# Designing a nanobody against a Brevundimonas BLUF domain protein

The target is a BLUF domain-containing protein from Brevundimonas.

Target sequence: MLYRVIYAAEALGATGTSVLSLAQILGVSERNNARDEITSRMLIHAGQVLQAAEGQRGDLDRLQKRLMADPRLGDLRILSDRPIISRSFTETMGLRRLSRGVADAVLAGRPLWELSPSQAEALLDDSSQPLSAVA

Starting nanobody (both chains are numbered sequentially): QVQLVESGGGLVQAGGSLRLSCAASGIIFIFPSMAWYRQDPGKQRALVARISFGGATKYDDSVKGRFTISRDNAKNTVHLQMNSLKPEDTAVYYCNARTLRGTPDYWGQGTQVTVSS

Predicted starting complex, target first:
């Protein structure tokens, strides 16, 4: 059975400001997720991380242990943990950054970990474009 | 059902040191975050230091270089080593722990730290 878990955390110390630290996190996550058949997406905003991950329960439990033990991540929280019928993400680690306009509209200065489960899923979903924004 | 019990507070002269400890009792949880907060009369609790399960730390600017937070994950304890204490460090200090699943934070009852001139 597939699950989707959404995590929020702070990127602490040099990790919150360093391009090299972010690249290292992404590279390690990519390799571990590929091995464990995890698809995921990560949103980074203002030193904060929001990550949705999809996979089998055992694989996701291993991911959770890795995230818990990561010295670059603080204050880890689960915003949502639910079964899914099929994966929404195709990448083992997709990166998304939040534009200022979206940040202002959705967050209004509040941290990512105050998002509701539905808000967090909407920000991480490829299909979350406004109906009026057709290219 | 989880109780956080602080210890190590007391009276100390300026320039001295104290070590605060906090132990979780009851059902054993893995806490992604443990922290120390302080409260001055008439004010809200303010973060002093926080430490993640993986060892990531965050300090209030006023205590950097003087205070060190540490934790023992096997015992679910957190410590605050307070060096070079100043009268301004006088406050009630509270232990805090947070779970992954969005339950309310756990708080201790507080321990008084008093730094005399």
């Amino acid at each position: 059975m597939l699950y989707r878990v959404i995590y929020a955390a702070e990127a602490l110390g040099a990790t919150g400001t360093s391009v090299l630290s972010l690249a290292q996190i992404l590279g390690v996550s990519e390799r571990n997720n590929a091995r464990d058949e995890i698809t995921s997406r990560m949103l980074i905003h203002a030193g904060q991380v929001l990550q949705a991950a999809e996979g089998q329960r055992g694989d996701l439990d291993r991911l959770q242990k890795r995230l818990m033990a990561d010295p670059r991540l603080g204050d880890l929280r689960i915003l949502s943990d639910r079964p899914i019928i099929s994966r929404s993400f195709t990448e083992t680690m997709g990166l998304r950054r939040l534009s200022r306009g979206v940040a202002d509209a959705v967050l209004a200065g509040r941290p990512l970990w105050e998002l509701s489960p539905s808000q967090a899923e909407a920000l991480l979903d490829d299909s979350s474009q406004p109906l009026s924004a057709v290219a | 059902q989880v109780q956080l019990v602080e210890s190590g507070g007391g009276l100390v002269q300026a320039g001295g040191s104290l070590r605060l400890s906090c132990a979780a009792s009851g059902i054993i949880f893995i806490f992604p975050s443990m922290a120390w907060y302080r409260q001055d009369p008439g004010k809200q609790r303010a973060l002093v230091a926080r430490i993640s399960f993986g060892g990531a730390t965050k300090y209030d600017d006023s205590v950097k270089g003087r205070f060190t937070i540490s934790r023992d994950n096997a015992k679910n304890t957190v410590h605050l080593q307070m060096n070079s204490l100043k009268p301004e460090d006088t406050a009630v200090y509270y232990c805090n722990a947070r779970t992954l699943r969005g339950t309310p934070d756990y708080w201790g009852q507080g321990t008084q730290v008093t730094v005399s001139s």

All structures and binding effects described here come from computation, and none has been measured.

## The binder's CDR3 and CDR2 loops

Q: The binder's Pro104, in CDR3, has no steady contact with the target. Where does changing proline 104 to arginine leave predicted binding relative to the starting design?

A: Far behind. No reliable bound pose emerges, so contacts cannot explain the result. Proline restricts the backbone and may help shape the loop here. The starting design remains the running best.

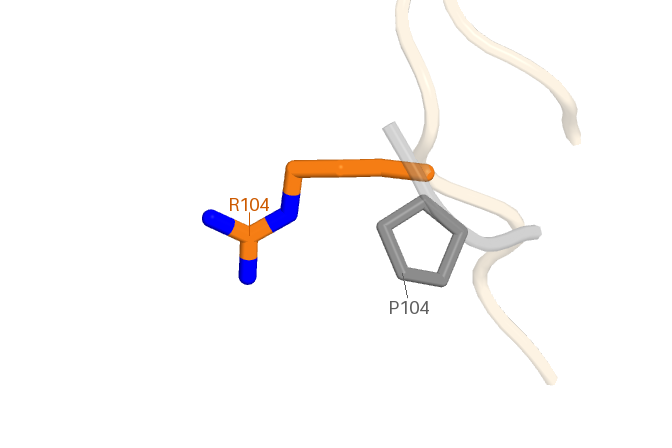
Proline 104 to arginine, overlaid on the earlier pose with the old side chain gray and the new one orange; target residues, blue in these close-ups, are too distant to appear. These views use one predicted model apiece and draw its polar contacts as dashes; the discussion ignores those that don't recur across predictions.

Q: In CDR2, Gly54 makes a backbone-to-backbone hydrogen bond with the target's Met68. In CDR3, Arg98 lies against the target's Asp75 and Arg77, forming a salt bridge with the first and facing a like charge in the second. Is glycine 54 to proline, together with arginine 98 to serine, favourable or unfavourable for predicted binding?

A: Unfavourable, and neither edit is kept. Pro54 rests on the target's Ala69 and Pro71 without the hydrogen bond, and Ser98 only grazes Asp75 and Arg77. The binder's Asp105 gains a salt bridge to Arg77, while its Ser52 loses a hydrogen bond to the backbone of the target's Leu73. The lost polar contacts probably outweigh the gains, though the cost cannot be divided between the edits.

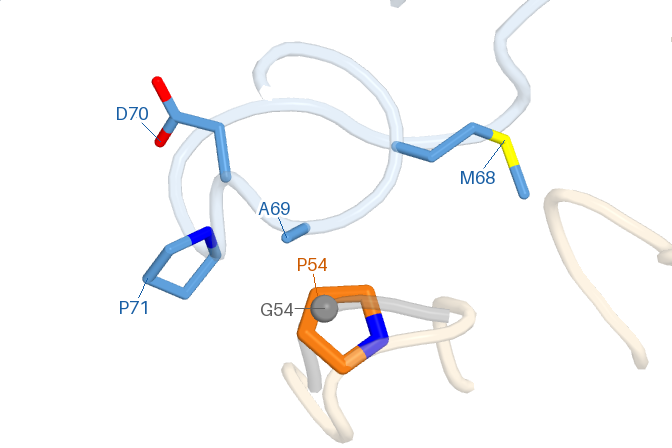
Glycine 54 to proline, with the target's Met68, Ala69, Asp70 and Pro71.

Q: Near Gly54 and its bond to Met68, the binder's Ala56 sits against the target's Leu12. How should a candidate with glycine 54 to leucine and alanine 56 to isoleucine rank against the running best in predicted binding?

A: Far below it, with no dependable pose, so both edits are dropped. Two bulky side chains may be more than this stretch of CDR2 can hold against the target, and either could be responsible.

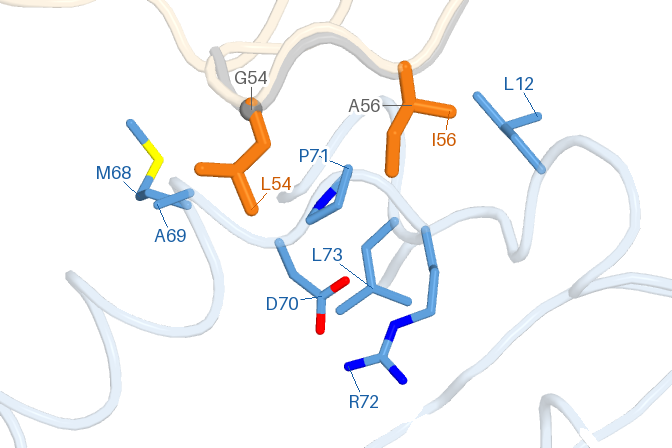
Glycine 54 to leucine and alanine 56 to isoleucine, overlaid on the earlier pose, with the target's Leu12 and Met68 through Leu73.

Q: Ala56 meets the target's Leu12 through its methyl side chain. Is alanine 56 to glycine expected to make the binder stickier?

A: Yes, likely stickier, and this candidate becomes the running best. Gly56 only brushes the target's Leu12 and Pro71, and the binder's Ser52 loses its hydrogen bond to the Leu73 backbone. The contacts do not account for the gain; glycine may relieve crowding or permit a more comfortable turn.

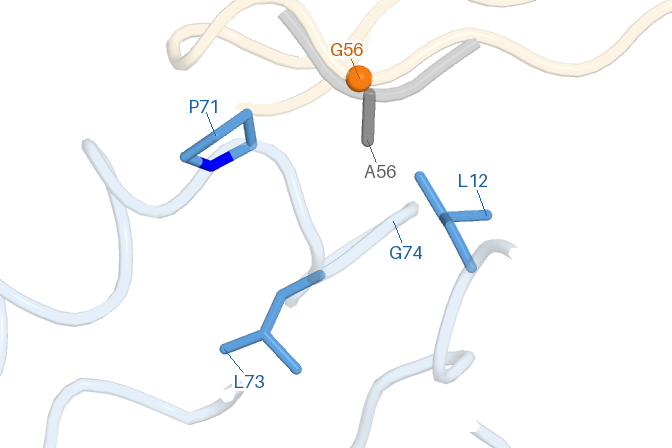
Alanine 56 to glycine, with the target's Leu12, Pro71, Leu73 and Gly74.

## Around the target's Asp75, Leu76 and Leu12

Q: The binder's Arg98 pairs with the target's Asp75 but also lies against the positively charged Arg77. Does arginine 98 to tyrosine push predicted affinity up or down?

A: Neither, it seems, and the edit is not kept. Tyr98 packs against both residues and hydrogen-bonds to the backbone of the target's Asp75 and Leu76. The binder's Arg50 picks up a salt bridge to Asp75, while its Ser33 stops packing there. The new bonds and the removal of a like charge plausibly offset the lost arginine pairing.

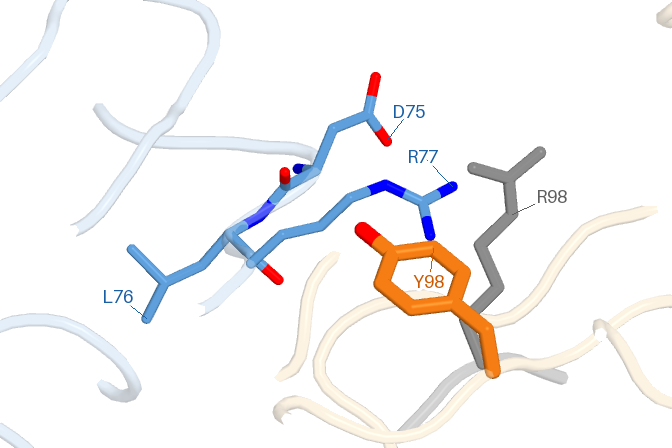
Arginine 98 to tyrosine, with the target's Asp75, Leu76 and Arg77.

Q: The binder's Gly56 makes only glancing contact with the target's Leu12 and Pro71. Where does glycine 56 to serine stand relative to the running best in predicted binding?

A: Far behind, with no trustworthy pose, so glycine stays. Alanine did allow a pose, which suggests that the trouble is serine's extra hydroxyl, perhaps cramped or short of a partner beside these nonpolar residues.

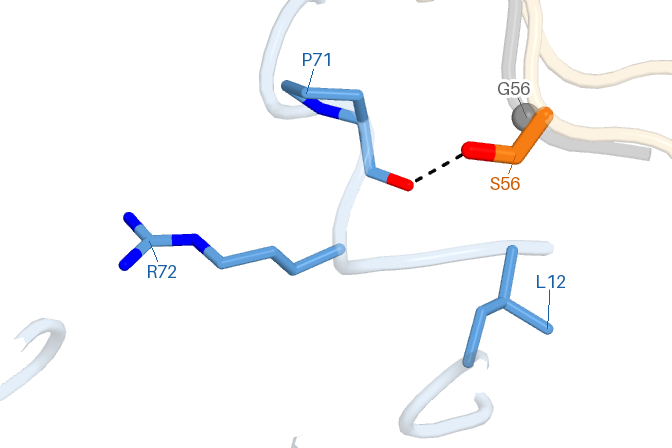
Glycine 56 to serine, with the target's Leu12, Pro71 and Arg72.

Q: In CDR1, Pro32 nestles against the target's Met68 and Leu76. Is proline 32 to histidine favourable or unfavourable for predicted binding?

A: Strongly unfavourable, and it is discarded. The model finds no convincing pose. A compact, rigid, nonpolar ring probably suits this hydrophobic patch better than a larger polar one.

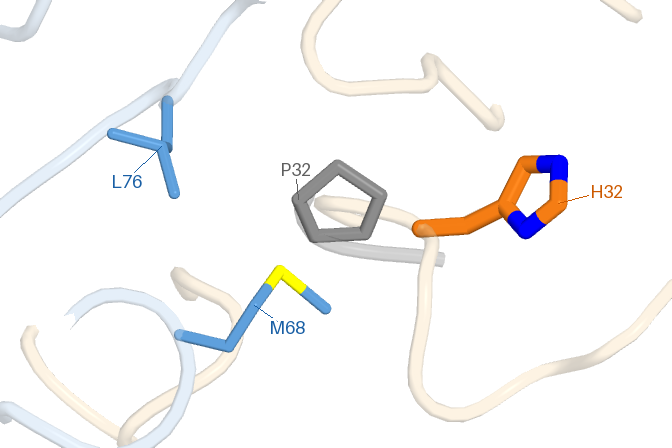
Proline 32 to histidine, overlaid on the earlier pose, with the target's Met68 and Leu76.

Q: Next along CDR1, Ser33 sits against the target's Asp75. How should serine 33 to tyrosine rank against the running best in predicted binding?

A: Far below it, so serine stays. Tyr33 still packs against Asp75, and the binder's Arg101 is no longer close to the like charge of the target's Arg57. Neither observation explains the drop. A large ring may simply fit poorly where several binder residues gather around Asp75.

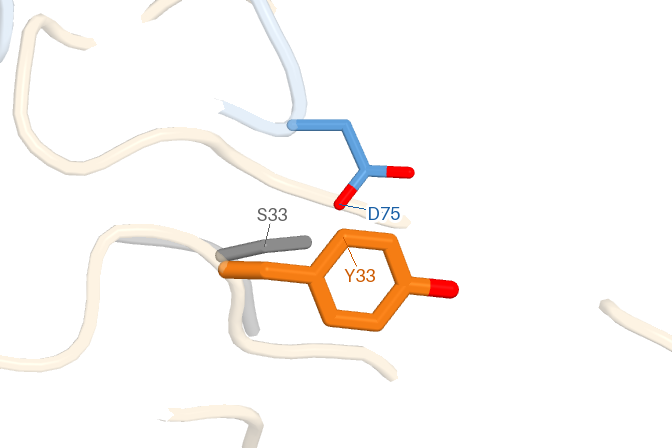
Serine 33 to tyrosine, with the target's Asp75.

## The face running from the target's Met68 to Asp75

Q: The binder's Gly54 bonds to the backbone of the target's Met68, and its Thr57 just reaches the target's Leu12. Is glycine 54 to histidine, with threonine 57 to serine, expected to make the binder stickier?

A: No, likely much less sticky. No reliable pose is found, and both edits are dropped. Histidine is the more suspect, since it adds bulk where the two backbones meet, but this candidate cannot separate the effects.

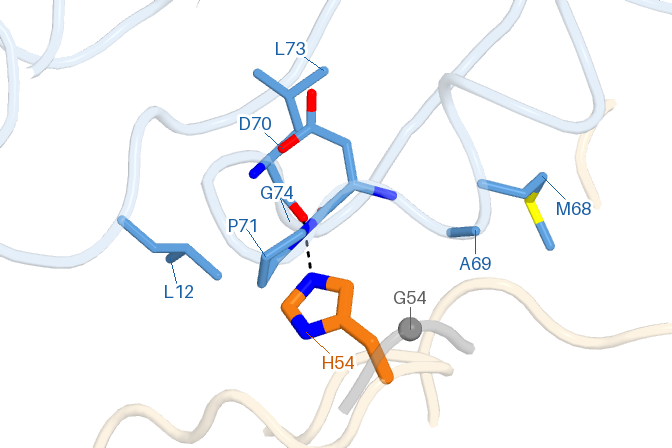
Glycine 54 to histidine, with nearby target residues including Leu12, Met68, Ala69 and Pro71.

Q: The binder's Pro32 contacts the target's Met68 and Leu76, and its Phe53, in CDR2, also leans on Met68. Does proline 32 to serine, with phenylalanine 53 to tyrosine, push predicted affinity up or down?

A: Sharply down, leaving no credible pose, and the pair is set aside. Both edits add polarity around Met68. The histidine result at position 32 makes losing proline a plausible cause, though not an established one.

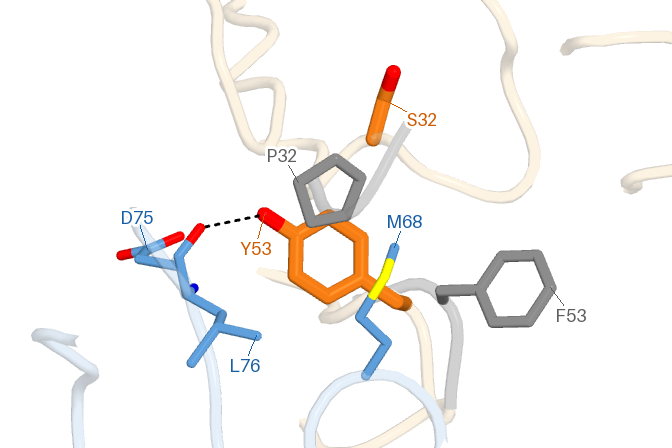
Proline 32 to serine and phenylalanine 53 to tyrosine, with the target's Met68, Asp75 and Leu76.

Q: In the running best, Ser52 of CDR2 only skims the target's Asp70 and Leu73. Where does serine 52 to histidine leave predicted binding?

A: About level with the running best, so serine is retained. His52 reaches the target's Leu12 and Gly74 and hydrogen-bonds to the Asp75 backbone. The binder's Pro32 takes over from Ser33 in packing against Asp75, and its Arg101 is no longer near the target's Arg57. There seems to be room for a ring here, but the added contacts bring no net benefit.

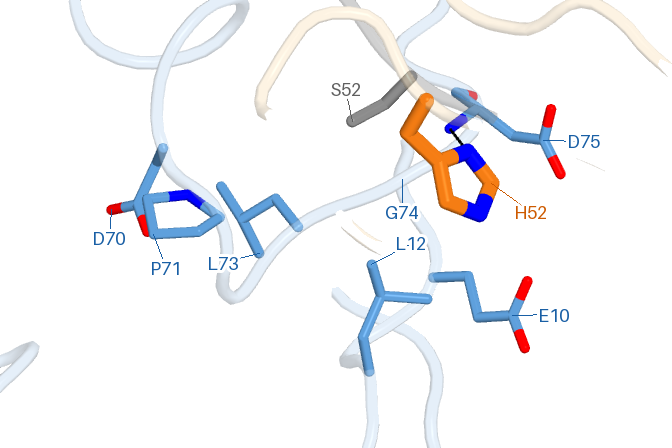
Serine 52 to histidine, with nearby target residues including Leu12, Gly74 and Asp75.

Q: The binder's Phe53 rests on the target's Met68, while its Pro104 has no lasting target contact. Is phenylalanine 53 to tyrosine, combined with proline 104 to arginine, favourable or unfavourable for predicted binding?

A: Favourable, and both edits join Gly56 in the running best. Tyr53 keeps an aromatic ring on Met68, and Arg104 has no steady contact in this model, so contacts do not explain the gain and neither edit can claim it. Each appeared earlier in a candidate that fared very poorly, Arg104 alone and Tyr53 with Ser32. Their effects seem to depend on the surrounding sequence.

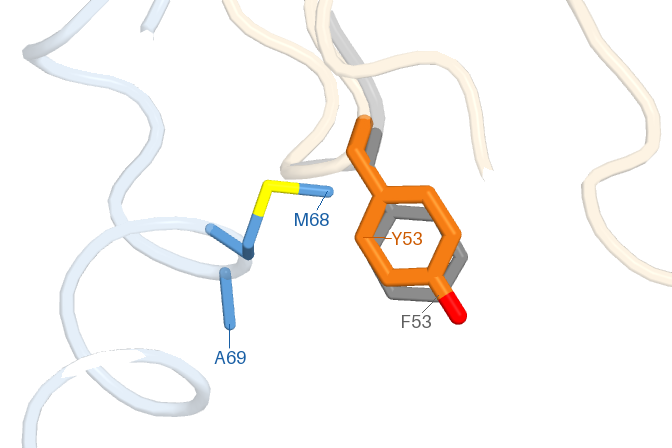
Phenylalanine 53 to tyrosine, with the target's Met68 and Ala69.

Q: Gly54 still holds the backbone of the target's Met68. How should glycine 54 to phenylalanine rank against the running best in predicted binding?

A: Far below it, and glycine stays. The binder adopts a different pose, with Phe54 against the target's Lys65 and Met68 and the backbone bond gone. Every candidate that replaces Gly54 loses ground, and this one isolates the position. A side chain here probably prevents the close approach that the bond requires.

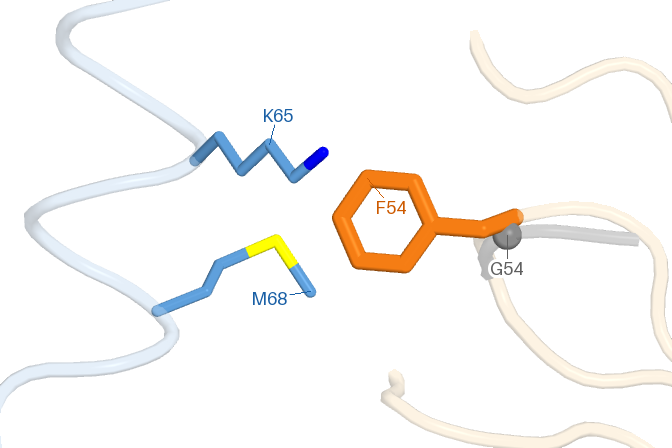
Glycine 54 to phenylalanine, with the earlier binder overlaid on the new pose beside the target's Lys65 and Met68.

## CDR3 along the target's Arg77

Q: The binder's Thr103 makes only slight contact with the target's Arg77. Is threonine 103 to proline expected to make the binder stickier?

A: Yes, likely stickier, and the edit is carried forward. Pro103 itself hardly touches Arg77, but the binder's Thr99 now hydrogen-bonds to that residue, partly through backbone, and Arg98 no longer sits near its like charge. The binder's Pro32 replaces Ser33 in packing against Asp75, and its Leu100 loses contact with the target's Gln64. Proline probably acts indirectly, setting CDR3 in a shape that suits this strand.

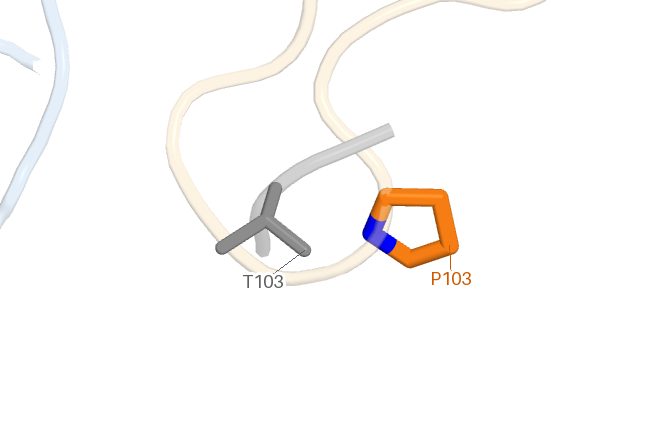
Threonine 103 to proline, with no target residue near enough to be drawn.

Q: With Pro103 in place, the binder's Arg98 forms a salt bridge with the target's Asp75. Does arginine 98 to tyrosine push predicted affinity up or down in this setting?

A: Down, so arginine stays. Tyr98 hydrogen-bonds to Asp75 and to the backbone of Asp75 and Leu76, and packs against Asp75 and Arg77. The binder's Arg50 and Leu100 gain packing on Asp75 and Gln64, respectively. However, Thr99 loses its bonds to Arg77, Pro32 leaves Asp75, and Arg101 comes near the target's Arg57 again. The once neutral edit probably costs more now because it undoes the arrangement that came with Pro103, and there is no longer a repulsion at position 98 to relieve.

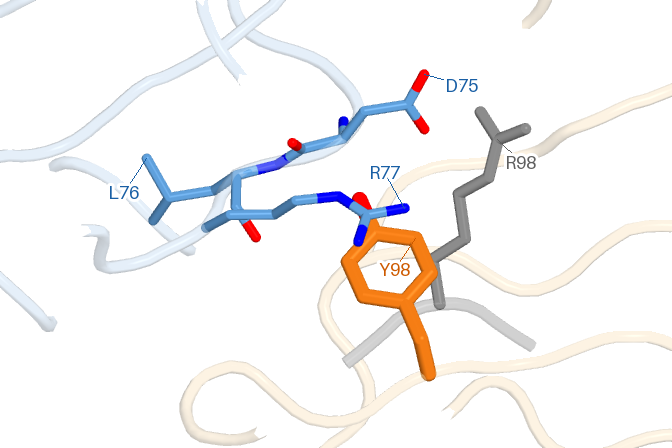
Arginine 98 to tyrosine in the Pro103 design, with the target's Asp75, Leu76 and Arg77.

## What this target wants from a binder

The best design overall carries phenylalanine 53 to tyrosine, alanine 56 to glycine, threonine 103 to proline and proline 104 to arginine. It is predicted to bind far better than the starting design, with a confidently modelled interface.

Final sequence: QVQLVESGGGLVQAGGSLRLSCAASGIIFIFPSMAWYRQDPGKQRALVARISYGGGTKYDDSVKGRFTISRDNAKNTVHLQMNSLKPEDTAVYYCNARTLRGPRDYWGQGTQVTVSS

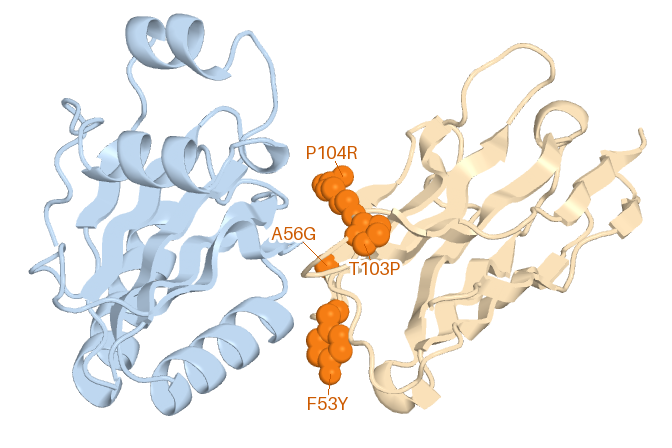
The final complex, with the target pale blue, the binder pale orange and the side chains that differ from the start as orange spheres.

The predictions favor nonpolar and aromatic cover for the target's Met68, Leu76 and Ile78. The binder's Ile30, Pro32, Tyr53 and Leu100 surround Met68, with Pro32 and Leu100 also reaching Leu76 and Leu100 lying on Ile78. Backbone hydrogen bonds join Gly54 to Met68 and Leu100 to Ile78.

They also favor positive partners for the target's acidic residues. In the final model, the binder's Arg50, Arg98 and Arg104 pair with Asp75, which also hydrogen-bonds to Ser33. Lys58 pairs with the target's Glu10, and Arg101 with its Asp81. Arg104 now also packs against the target's Arg77 and Trp113, while Thr99 and Gly102 hydrogen-bond to Arg77, probably helped by Pro103. Several of these positions, including Leu100 and Arg101, are never edited, so their importance rests on modelled contacts alone.

The predictions favor glycine at binder positions 54 and 56, proline at 32 and 103, and small serine at 33. They argue against adding side chains at 54 or 56, placing a large ring at 33, or giving up Arg98 once Pro103 is present. Extra contacts alone do not ensure a predicted gain, and an edit's value can change with the residues around it.